The target is the HicB-like antitoxin domain-containing protein of a bacterial toxin-antitoxin system, possibly just one domain of it: MRYKISLQPSDEGVAASVLGLPGCHSQGANEEEAMANIQDAIREYLAVQNELWSERDVREVEVEA

The starting binder is an antibody Fv: VH: QVQLVQSGAEVKKPGASVKVSCKASGYTFTIYGMHWVRQAPGQGLEWIGYIDILFDFTYYNQKFKNRVTMTRDTSTSTAYMELSRLRSEDTAVYYCARDNYYEKGGYQYFDIWGQGTTLTVSS VL: DIQMTQSPSSLSASVGDRVTITCKASQSLRVDGRNYLNWYQQKPGKAPKLLIYAASNLHSGVPSRFSGSGSGTDFTLTISPVQAEDFATYYCQQLIFFLATFGAGTKLELK

The predicted pose of the binder on its target:
Amino acid sequence: MRYKISLQPSDEGVAASVLGLPGCHSQGANEEEAMANIQDAIREYLAVQNELWSERDVREVEVEA
Amino acid sequence: QVQLVQSGAEVKKPGASVKVSCKASGYTFTIYGMHWVRQAPGQGLEWIGYIDILFDFTYYNQKFKNRVTMTRDTSTSTAYMELSRLRSEDTAVYYCARDNYYEKGGYQYFDIWGQGTTLTVSS
Amino acid sequence: DIQMTQSPSSLSASVGDRVTITCKASQSLRVDGRNYLNWYQQKPGKAPKLLIYAASNLHSGVPSRFSGSGSGTDFTLTISPVQAEDFATYYCQQLIFFLATFGAGTKLELK
């Protein structure tokens, strides 16, 4: 699965944010670390969606672009 | 240094609305999340919701979903929480809290909190 | 919906005691070996302050007499030895990315 990542450098390091995964962000001391951390964050985010964020009334909708 | 400064105390009547502000300073506002938490007198902490400052994504505790709106102004580094159709049980101290992003090892927590804004809702 | 149950709701202790506060989640908070559980201290009239993150990691500047343990659904905050400044209310929190839930709190009082 491929994801688009927004990178934002700052005095504190680099933040990475996943386009299309609300709330999925990471930080690192530099771009390399932030990109490694965001890959780990994506895995955890998807695991949380599938295992912990259970919904009794799950519905799926198809949206045309 | 790094701080969140909230607007002053509010007194409201039932049915009114309140908008609490939370001004960030000492850090890059757009690269952290913001949460809102309240605490009724003598009670515990209750999470209200989250706003993603960068993408303006919001997620609310279902208890408040129809009455709360969270916004932000990146030009003033200020987050806002508006609560409508107030009732006496909305009397509480309201906090903003900064969410640090995911780091190696799965470290996430509220590391910086505002000083709190007291809301009193009474006839 | 993850629910957090703290016990006891309050306890009394003397300076020098060892105290233990427990927190139980309605679902496991362990995902890929990580426990999404934090502990906060709050004194009257003040905002909460982080003590422990990811179940067992001591936040910077927090005295080593605080420790956290547990995994999955059962977690423990231990204070040993209790100091005068530790009389406060303690909250556990699950925080999974942007979703948070707090326990009801445990008030630690001077005996």
């Amino acid at each position: 699965m491929r994801y688009k990542i927004s990178l934002q450098p700052s005095d504190e390091g680099v933040a990475a944010s996943v386009l299309g995964l609300p709330g999925c962000h990471s930080q690192g001391a530099n771009e390399e670390e932030a990109m490694a951390n965001i890959q780990d964050a994506i895995r955890e985010y998807l695991a949380v969606q599938n295992e912990l964020w259970s919904e009794r009334d799950v519905r799926e909708v198809e949206v045309e672009a | 240094q790094v701080q969140l400064v909230q607007s002053g105390a509010e007194v409201k009547k039932p049915g009114a609305s309140v908008k609490v502000s939370c001004k960030a300073s000492g850090y890059t506002f757009t690269i952290y999340g913001m949460h809102w938490v309240r605490q009724a007198p003598g009670q515990g902490l209750e999470w209200i919701g989250y706003i993603d400052i960068l993408f303006d994504f919001t997620y609310y505790n279902q208890k408040f979903k129809n009455r709360v709106t969270m916004t932000r102004d990146t030009s003033t580094s200020t987050a806002y929480m508006e609560l409508s159709r107030l009732r006496s049980e909305d009397t509480a101290v309201y906090y903003c809290a900064r969410d640090n992003y995911y780091e190696k090892g799965g470290y996430q927590y509220f590391d910086i909190w505002g000083q709190g804004t007291t809301l009193t809702v009474s006839s | 919906d993850i629910q957090m149950t703290q016990s006891p709701s309050s306890l009394s202790a003397s300076v020098g005691d060892r105290v233990t506060i427990t927190c139980k989640a309605s679902q496991s908070l362990r995902v890929d070996g990580r426990n999404y559980l934090n502990w906060y201290q709050q004194k009257p009239g003040k905002a909460p302050k982080l003590l422990i993150y990811a179940a067992s990691n001591l936040h910077s500047g927090v005295p080593s007499r605080f420790s956290g343990s547990g995994s999955g659904t059962d977690f423990t905050l231990t204070i040993s030895p209790v100091q005068a400044e530790d009389f406060a209310t303690y909250y556990c929190q699950q925080l999974i990315f942007f979703l948070a839930t707090f326990g009801a709190g445990t008030k630690l009082e001077l005996k």

Numbering is sequential along each chain. Heavy- and light-chain residues carry the prefixes H: and L:, and target residues carry none. Every structure and outcome here is computed, not measured.

The site has two parts. The heavy chain mainly covers strands and loops around Gln8, Glu12, His25 and Gln27. The light chain covers a helical surface where acidic Glu44 lies beside a hydrophobic patch of Tyr45, Val48, Leu52 and Trp53. Each step makes one or more swaps in the baseline, the best design so far.

## Step 1: Heavy CDR2 and CDR3

H:F55E + H:Y101F + H:E103K scores above the starting design and becomes the baseline. H:Phe55 lies against Ser17, Leu19 and His25; glutamate keeps only His25 of these, but hydrogen-bonds to it and to the Gly23 backbone. H:Phe101 preserves the packing against His25, and H:Lys103 reaches Gln27, where glutamate has no stable partner. The new contacts may outweigh the lost packing, though no single swap can take the credit.

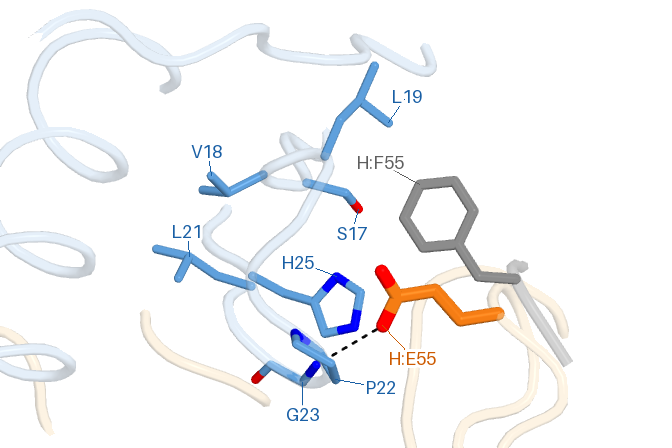
H:F55E near Ser17, Leu19, Gly23 and His25, with the old side chain gray, the new one orange and target residues blue. Here and below, any dashes link polar atoms that lie close in one sampled model; the text goes by what most predictions agree on, which may be fewer bonds.

## Step 2: Three loops

With H:N100T + L:V31W + L:F98Q, predicted affinity is lower, and the baseline stays. Tryptophan at L:31 keeps Val48 but exchanges Ala47 and Leu52 for Glu51. Glutamine at L:98 hydrogen-bonds to the Gly23 backbone but loses the ring's contact with Trp53, and H:100 loses a faint touch on Gln27. Thinner coverage of the hydrophobic patch is a plausible cost.

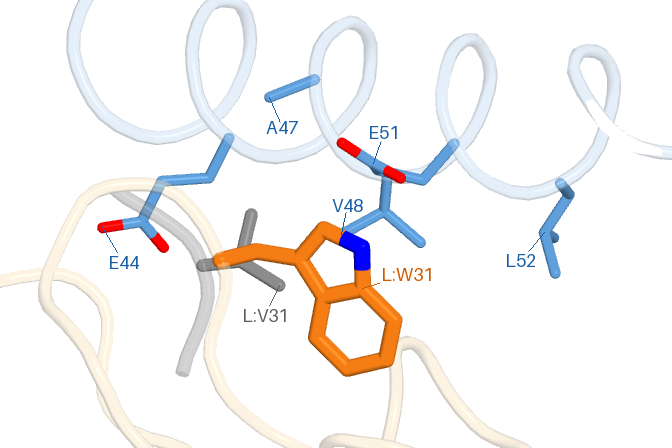
L:V31W beside Ala47, Val48, Glu51 and Leu52.

## Step 3: Two serines and a leucine

H:N100S + H:K103S + L:V31L is a poorer predicted binder. Neither serine holds on to Gln27, and leucine loses the valine's contacts with Ala47, Val48 and Leu52. Elsewhere, hydrogen bonds to Glu12 disappear. Leucine is longer than valine and branches farther from the backbone, so similar chemistry need not mean a similar fit.

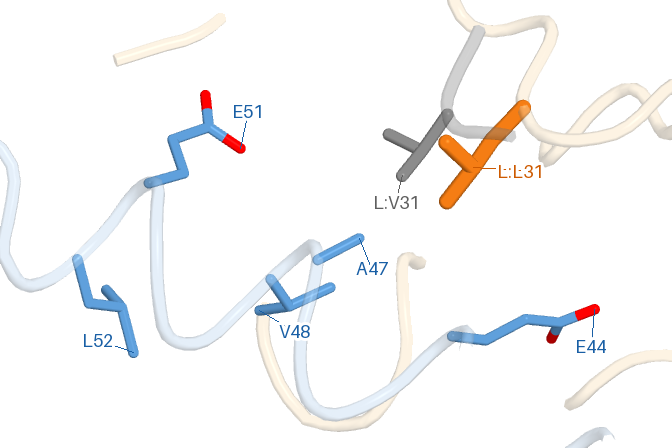
L:V31L with Ala47, Val48 and Leu52.

## Step 4: Light CDR1 and CDR3

L:V31R + L:D32Y + L:F97N is strongly disfavored by the calculation. The variant cannot be placed reliably on the target, so its contacts are unknown. In the baseline, L:Val31 and L:Phe97 together cover much of the hydrophobic patch, while L:Asp32 sits by Glu44. Charged and polar replacements for the first two probably suit that patch badly.

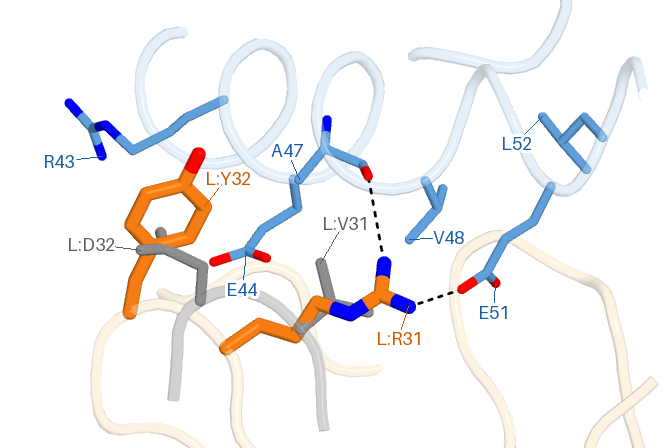
L:V31R + L:D32Y with Arg43, Glu44, Val48 and Leu52.

## Step 5: Adding one ring, removing another

H:L54F + H:K104S + L:F98T scores below the baseline, again without a trustworthy model of the complex. H:Leu54 only grazes Gln8, Ser17 and His25, as H:Lys104 does Glu33 and Asn37. L:Phe98 rests against Gly23 and Trp53, so it seems to have the most to lose, although the effects cannot be separated.

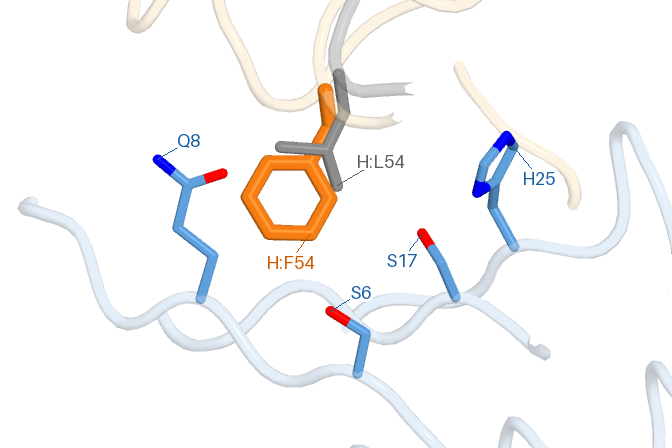
H:L54F with Ser6, Gln8, Ser17 and His25.

## Step 6: Glycine in heavy CDR3

H:Y102G is a better predicted binder and is carried forward. The tyrosine lies against Ser26, Asp40, Ala41 and Glu44, hydrogen-bonds to Asp40, and pairs its backbone with that of Gln27. Glycine makes no lasting contact, so the local picture does not explain the gain.

Farther away, H:Tyr59 gains Trp53 and a hydrogen bond to the Leu52 backbone, and H:Gln62 meets Glu55, while L:Val31 loses Ala47 and Leu52. A smaller, more flexible residue may let the antibody settle differently. Even a side chain with many contacts can be worth removing.

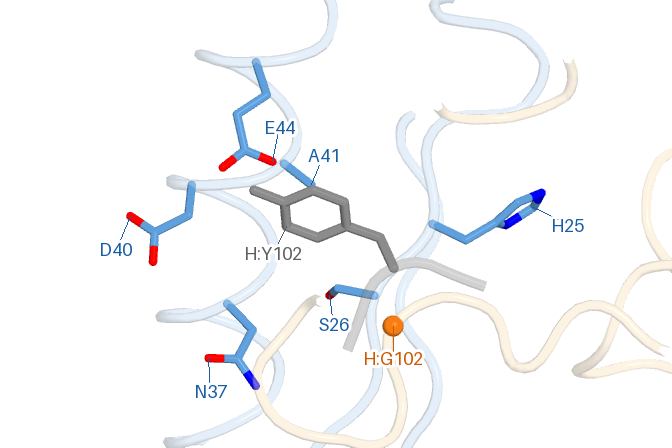
H:Y102G near Ser26, Asp40, Ala41 and Glu44.

## Step 7: A hydroxyl in light CDR3

Predicted affinity is lower with L:F97Y. Phenylalanine nestles among Cys24, Glu44, Tyr45, Val48 and Leu52. Tyrosine adds Trp53 and a hydrogen bond to the Tyr45 backbone but gives up Cys24, Glu44 and Leu52, and H:Tyr59 loses its new contacts. This largely nonpolar spot seems to accept a hydroxyl only by rearranging.

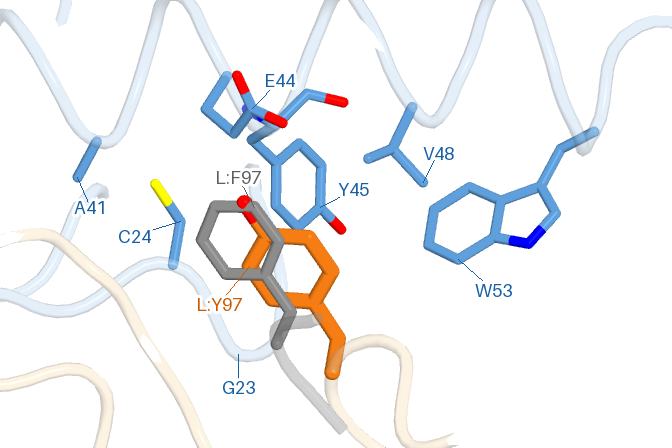
L:F97Y among Cys24, Glu44, Tyr45, Val48 and Trp53.

## Step 8: Both CDR3 loops

H:Q108Y + L:I96F + L:F98T scores far below the baseline. Two swaps add contacts: H:Tyr108 hydrogen-bonds to the backbones of Gly23 and His25, and L:Phe96 reaches Leu52 as well as Val48. Threonine at L:98, however, abandons Leu52 and Trp53 and merely brushes Pro22 and Gly23. H:Glu55 also loses Gly23 and His25. The missing ring at L:98 is a suspect shared with steps 2 and 5.

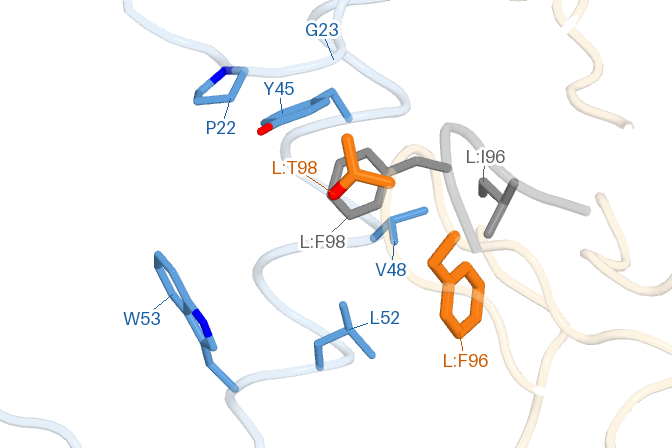
L:I96F + L:F98T near Gly23, Val48, Leu52 and Trp53.

## Step 9: One carbon in heavy CDR1

H:I31V leaves predicted affinity about unchanged, and the baseline keeps isoleucine. Valine still touches Gln8 and Ala15 but loses Glu12 and the backbone hydrogen bond to Gln27. The binder shifts, with H:Thr28 and H:Tyr32 trading hydrogen bonds to Glu12 for ones to the backbones of Pro9 and Asp11. Gains and losses appear to cancel.

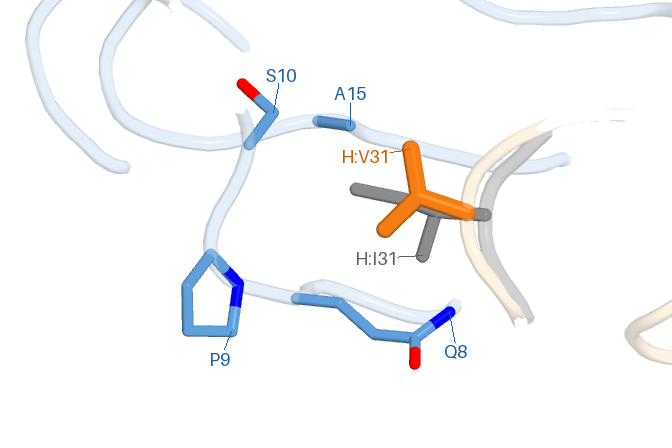
H:I31V near Gln8, Pro9 and Ala15, with the old binder laid onto the new pose.

## Step 10: Polar exchanges

The calculation disfavors H:T28N + H:K103H + L:D32S. Both heavy-chain swaps give up hydrogen bonds to Glu12: asparagine bonds instead to Gln8 and the Pro9 backbone, and histidine to Gln27. Serine at L:32 removes a negative charge next to Glu44, but also a salt bridge with Arg43, and only skims Ala47 and Glu51. The new bonds and eased repulsion apparently fail to cover these losses.

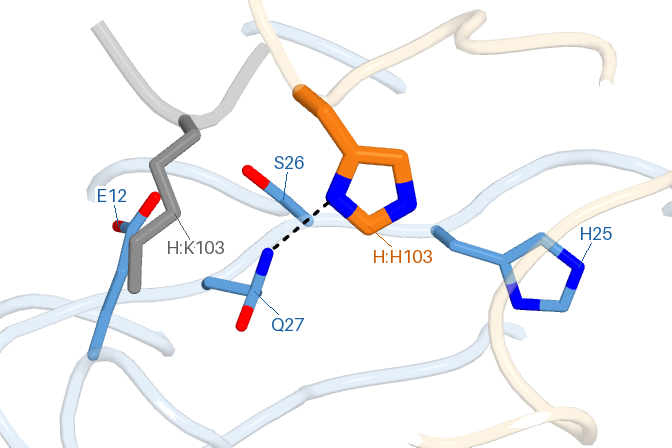
H:K103H beside Glu12, Ser26 and Gln27.

## Step 11: Methionine and two tryptophans

H:Y59M + L:F97W + L:F98W is a much poorer predicted binder. Methionine loses the tyrosine's hold on Leu52 and Trp53. L:Trp97 retains only Tyr45 and Val48, while L:Trp98 keeps Gly23 but exchanges Leu52 and Trp53 for Tyr45. The larger rings reach less of the patch, suggesting that shape matters here as well as hydrophobicity.

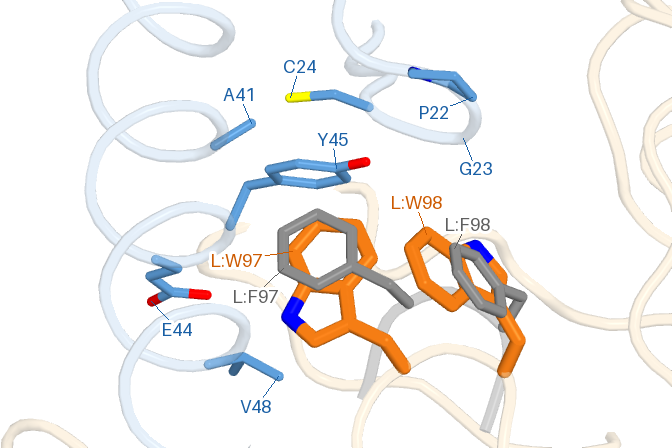
L:F97W + L:F98W with Gly23, Cys24, Tyr45 and Val48.

## Step 12: A lysine in heavy CDR3

H:K104S scores about level with the baseline and is not kept. Neither residue contacts the target consistently, which fits the indifference. It also hints that the other swaps cause the drop in step 5, though the baseline there is different.

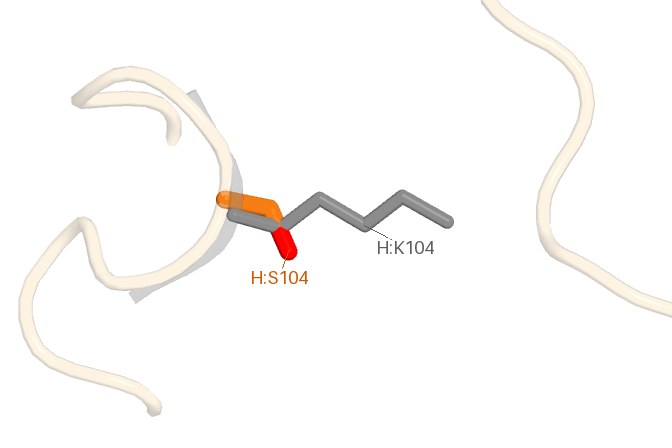
H:K104S, with no target residue close enough to be drawn.

## Step 13: Polar to aromatic

H:E55Y + H:Q108Y + L:D32W is favored by the calculation and becomes the baseline. H:Tyr55 recovers the original phenylalanine's packing against Ser17 and Leu19, keeps His25, and hydrogen-bonds to Ser6 in place of Gly23. H:Tyr108 bonds to the His25 backbone, where glutamine has no stable contact. L:Trp32 gives up the Arg43 salt bridge but lies against Arg43 and Glu44 without charge repulsion.

Any of these may help. H:Q108Y also appears in step 8, so it does not guarantee a gain.

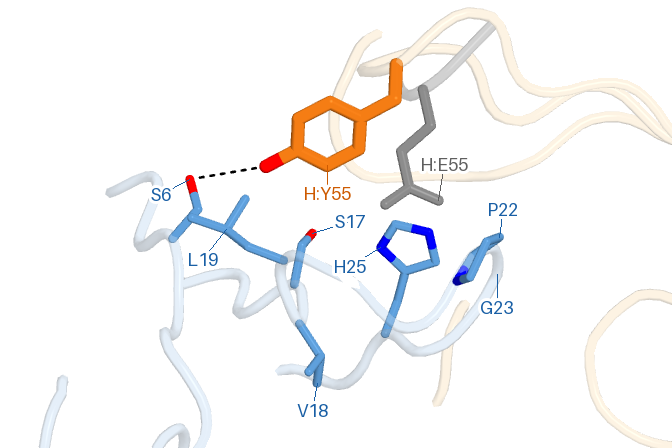
H:E55Y near Ser6, Ser17, Leu19 and His25.

## Step 14: Across the site

Predicted affinity is far lower for H:T28N + H:L54T + L:F98L. No dependable pose emerges, so only the old contacts offer clues. H:Thr28 hydrogen-bonds to Glu12, H:Leu54 grazes Gln8 and Ser17, and L:Phe98 sits against Pro22, Leu52 and Trp53. Disturbing H:28 or L:98 seems the likelier cause.

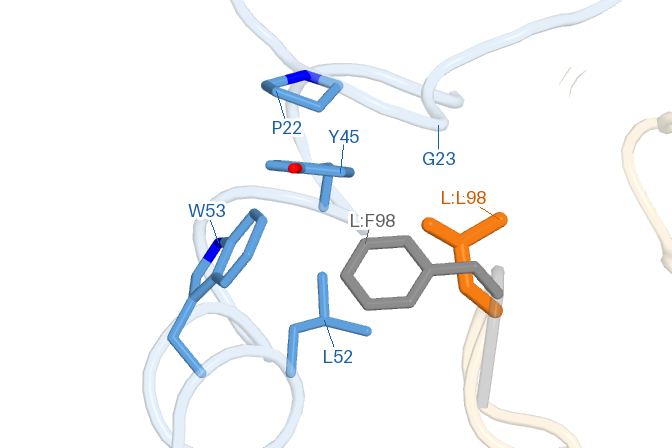
L:F98L with Pro22, Leu52 and Trp53, the variant laid onto the earlier design's pose.

## Step 15: Along the helix

H:Y59L + L:Q27H + L:I96D scores far below the baseline. Leucine at H:59 keeps Trp53 but loses Arg56, and L:27 loses a marginal contact with Glu51. Aspartate at L:96 loses Leu52 and places a carboxylate against Val48, close to Glu51. Drawing a charge out of water and setting it beside a like charge is probably costly, though this swap is not tested alone.

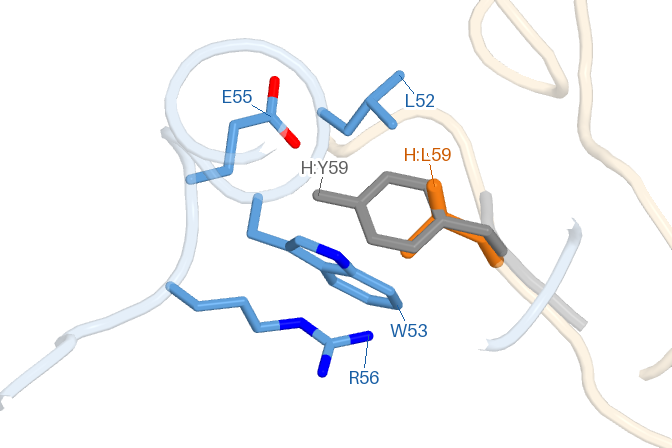
H:Y59L beside Leu52, Trp53 and Arg56.

## Step 16: Hydrophobic exchanges

H:I31V + L:W32L + L:F97Y is a poorer predicted binder, so the baseline stands. H:Val31 again loses Glu12 and Gln27, while L:Leu32 keeps Arg43 and Glu44 and adds Ala47. L:Tyr97 hydrogen-bonds to the backbones of Ala41 and Tyr45 but again loses Cys24. Steps 7 and 9 point to the tyrosine more than the valine; the leucine's share is unknown.

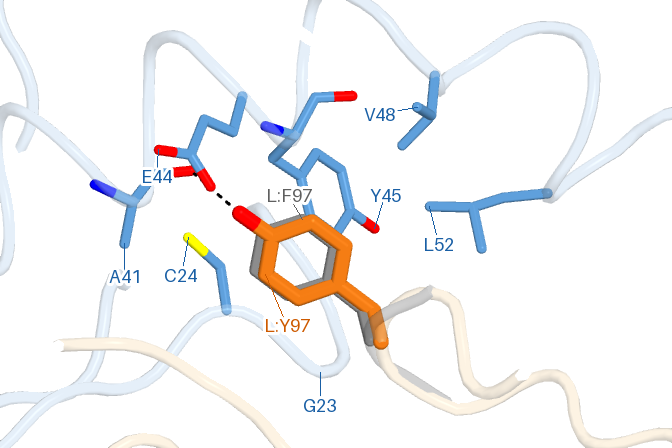
L:F97Y among Cys24, Ala41, Tyr45, Val48 and Leu52.

## What the target wants

The best design is the baseline from step 13: VH: QVQLVQSGAEVKKPGASVKVSCKASGYTFTIYGMHWVRQAPGQGLEWIGYIDILYDFTYYNQKFKNRVTMTRDTSTSTAYMELSRLRSEDTAVYYCARDNFGKKGGYYYFDIWGQGTTLTVSS VL: DIQMTQSPSSLSASVGDRVTITCKASQSLRVWGRNYLNWYQQKPGKAPKLLIYAASNLHSGVPSRFSGSGSGTDFTLTISPVQAEDFATYYCQQLIFFLATFGAGTKLELK

It carries H:F55Y + H:Y101F + H:Y102G + H:E103K + H:Q108Y + L:D32W. It scores far above the start, and its interface is predicted with moderate confidence.

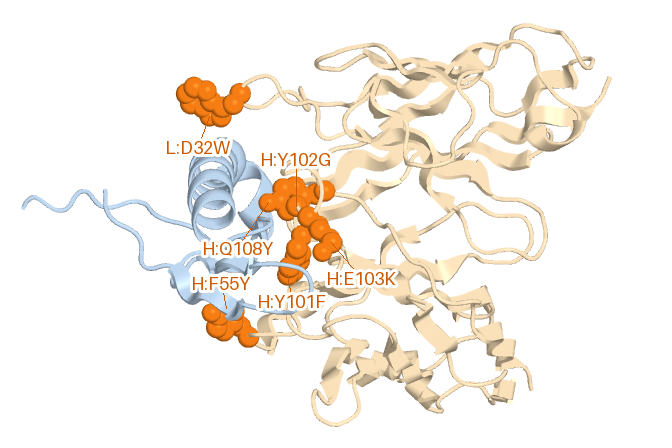
The whole final complex, with the target pale blue, the binder pale orange and side chains that differ from the start as orange spheres.

On the helical surface, the predictions favor closely fitted hydrophobic side chains: L:Val31, L:Ile96, L:Phe97 and L:Phe98, with H:Tyr59 against Trp53. The evidence is cleanest at L:97, where even an added hydroxyl is disfavored; the others are tested only in combinations. Around Glu44, the favored design retains a salt bridge from L:Arg34 and a hydrogen bond from L:Tyr36, and has a neutral tryptophan at L:32.

On the strands and loops, the favored arrangement surrounds His25 with H:Asp52 and aromatic residues at H:55, H:101 and H:108. Glu12 takes hydrogen bonds from H:Thr28 and H:Tyr32 and a salt bridge from H:Lys103. Glycine at H:102 is the only gain traced to a single swap, while H:31 tolerates valine and H:104 serine.

The predictions disfavor designs that put charged or polar groups on the hydrophobic patch, enlarge its phenylalanine partners to tryptophan, or give up close packing there for an extra hydrogen bond.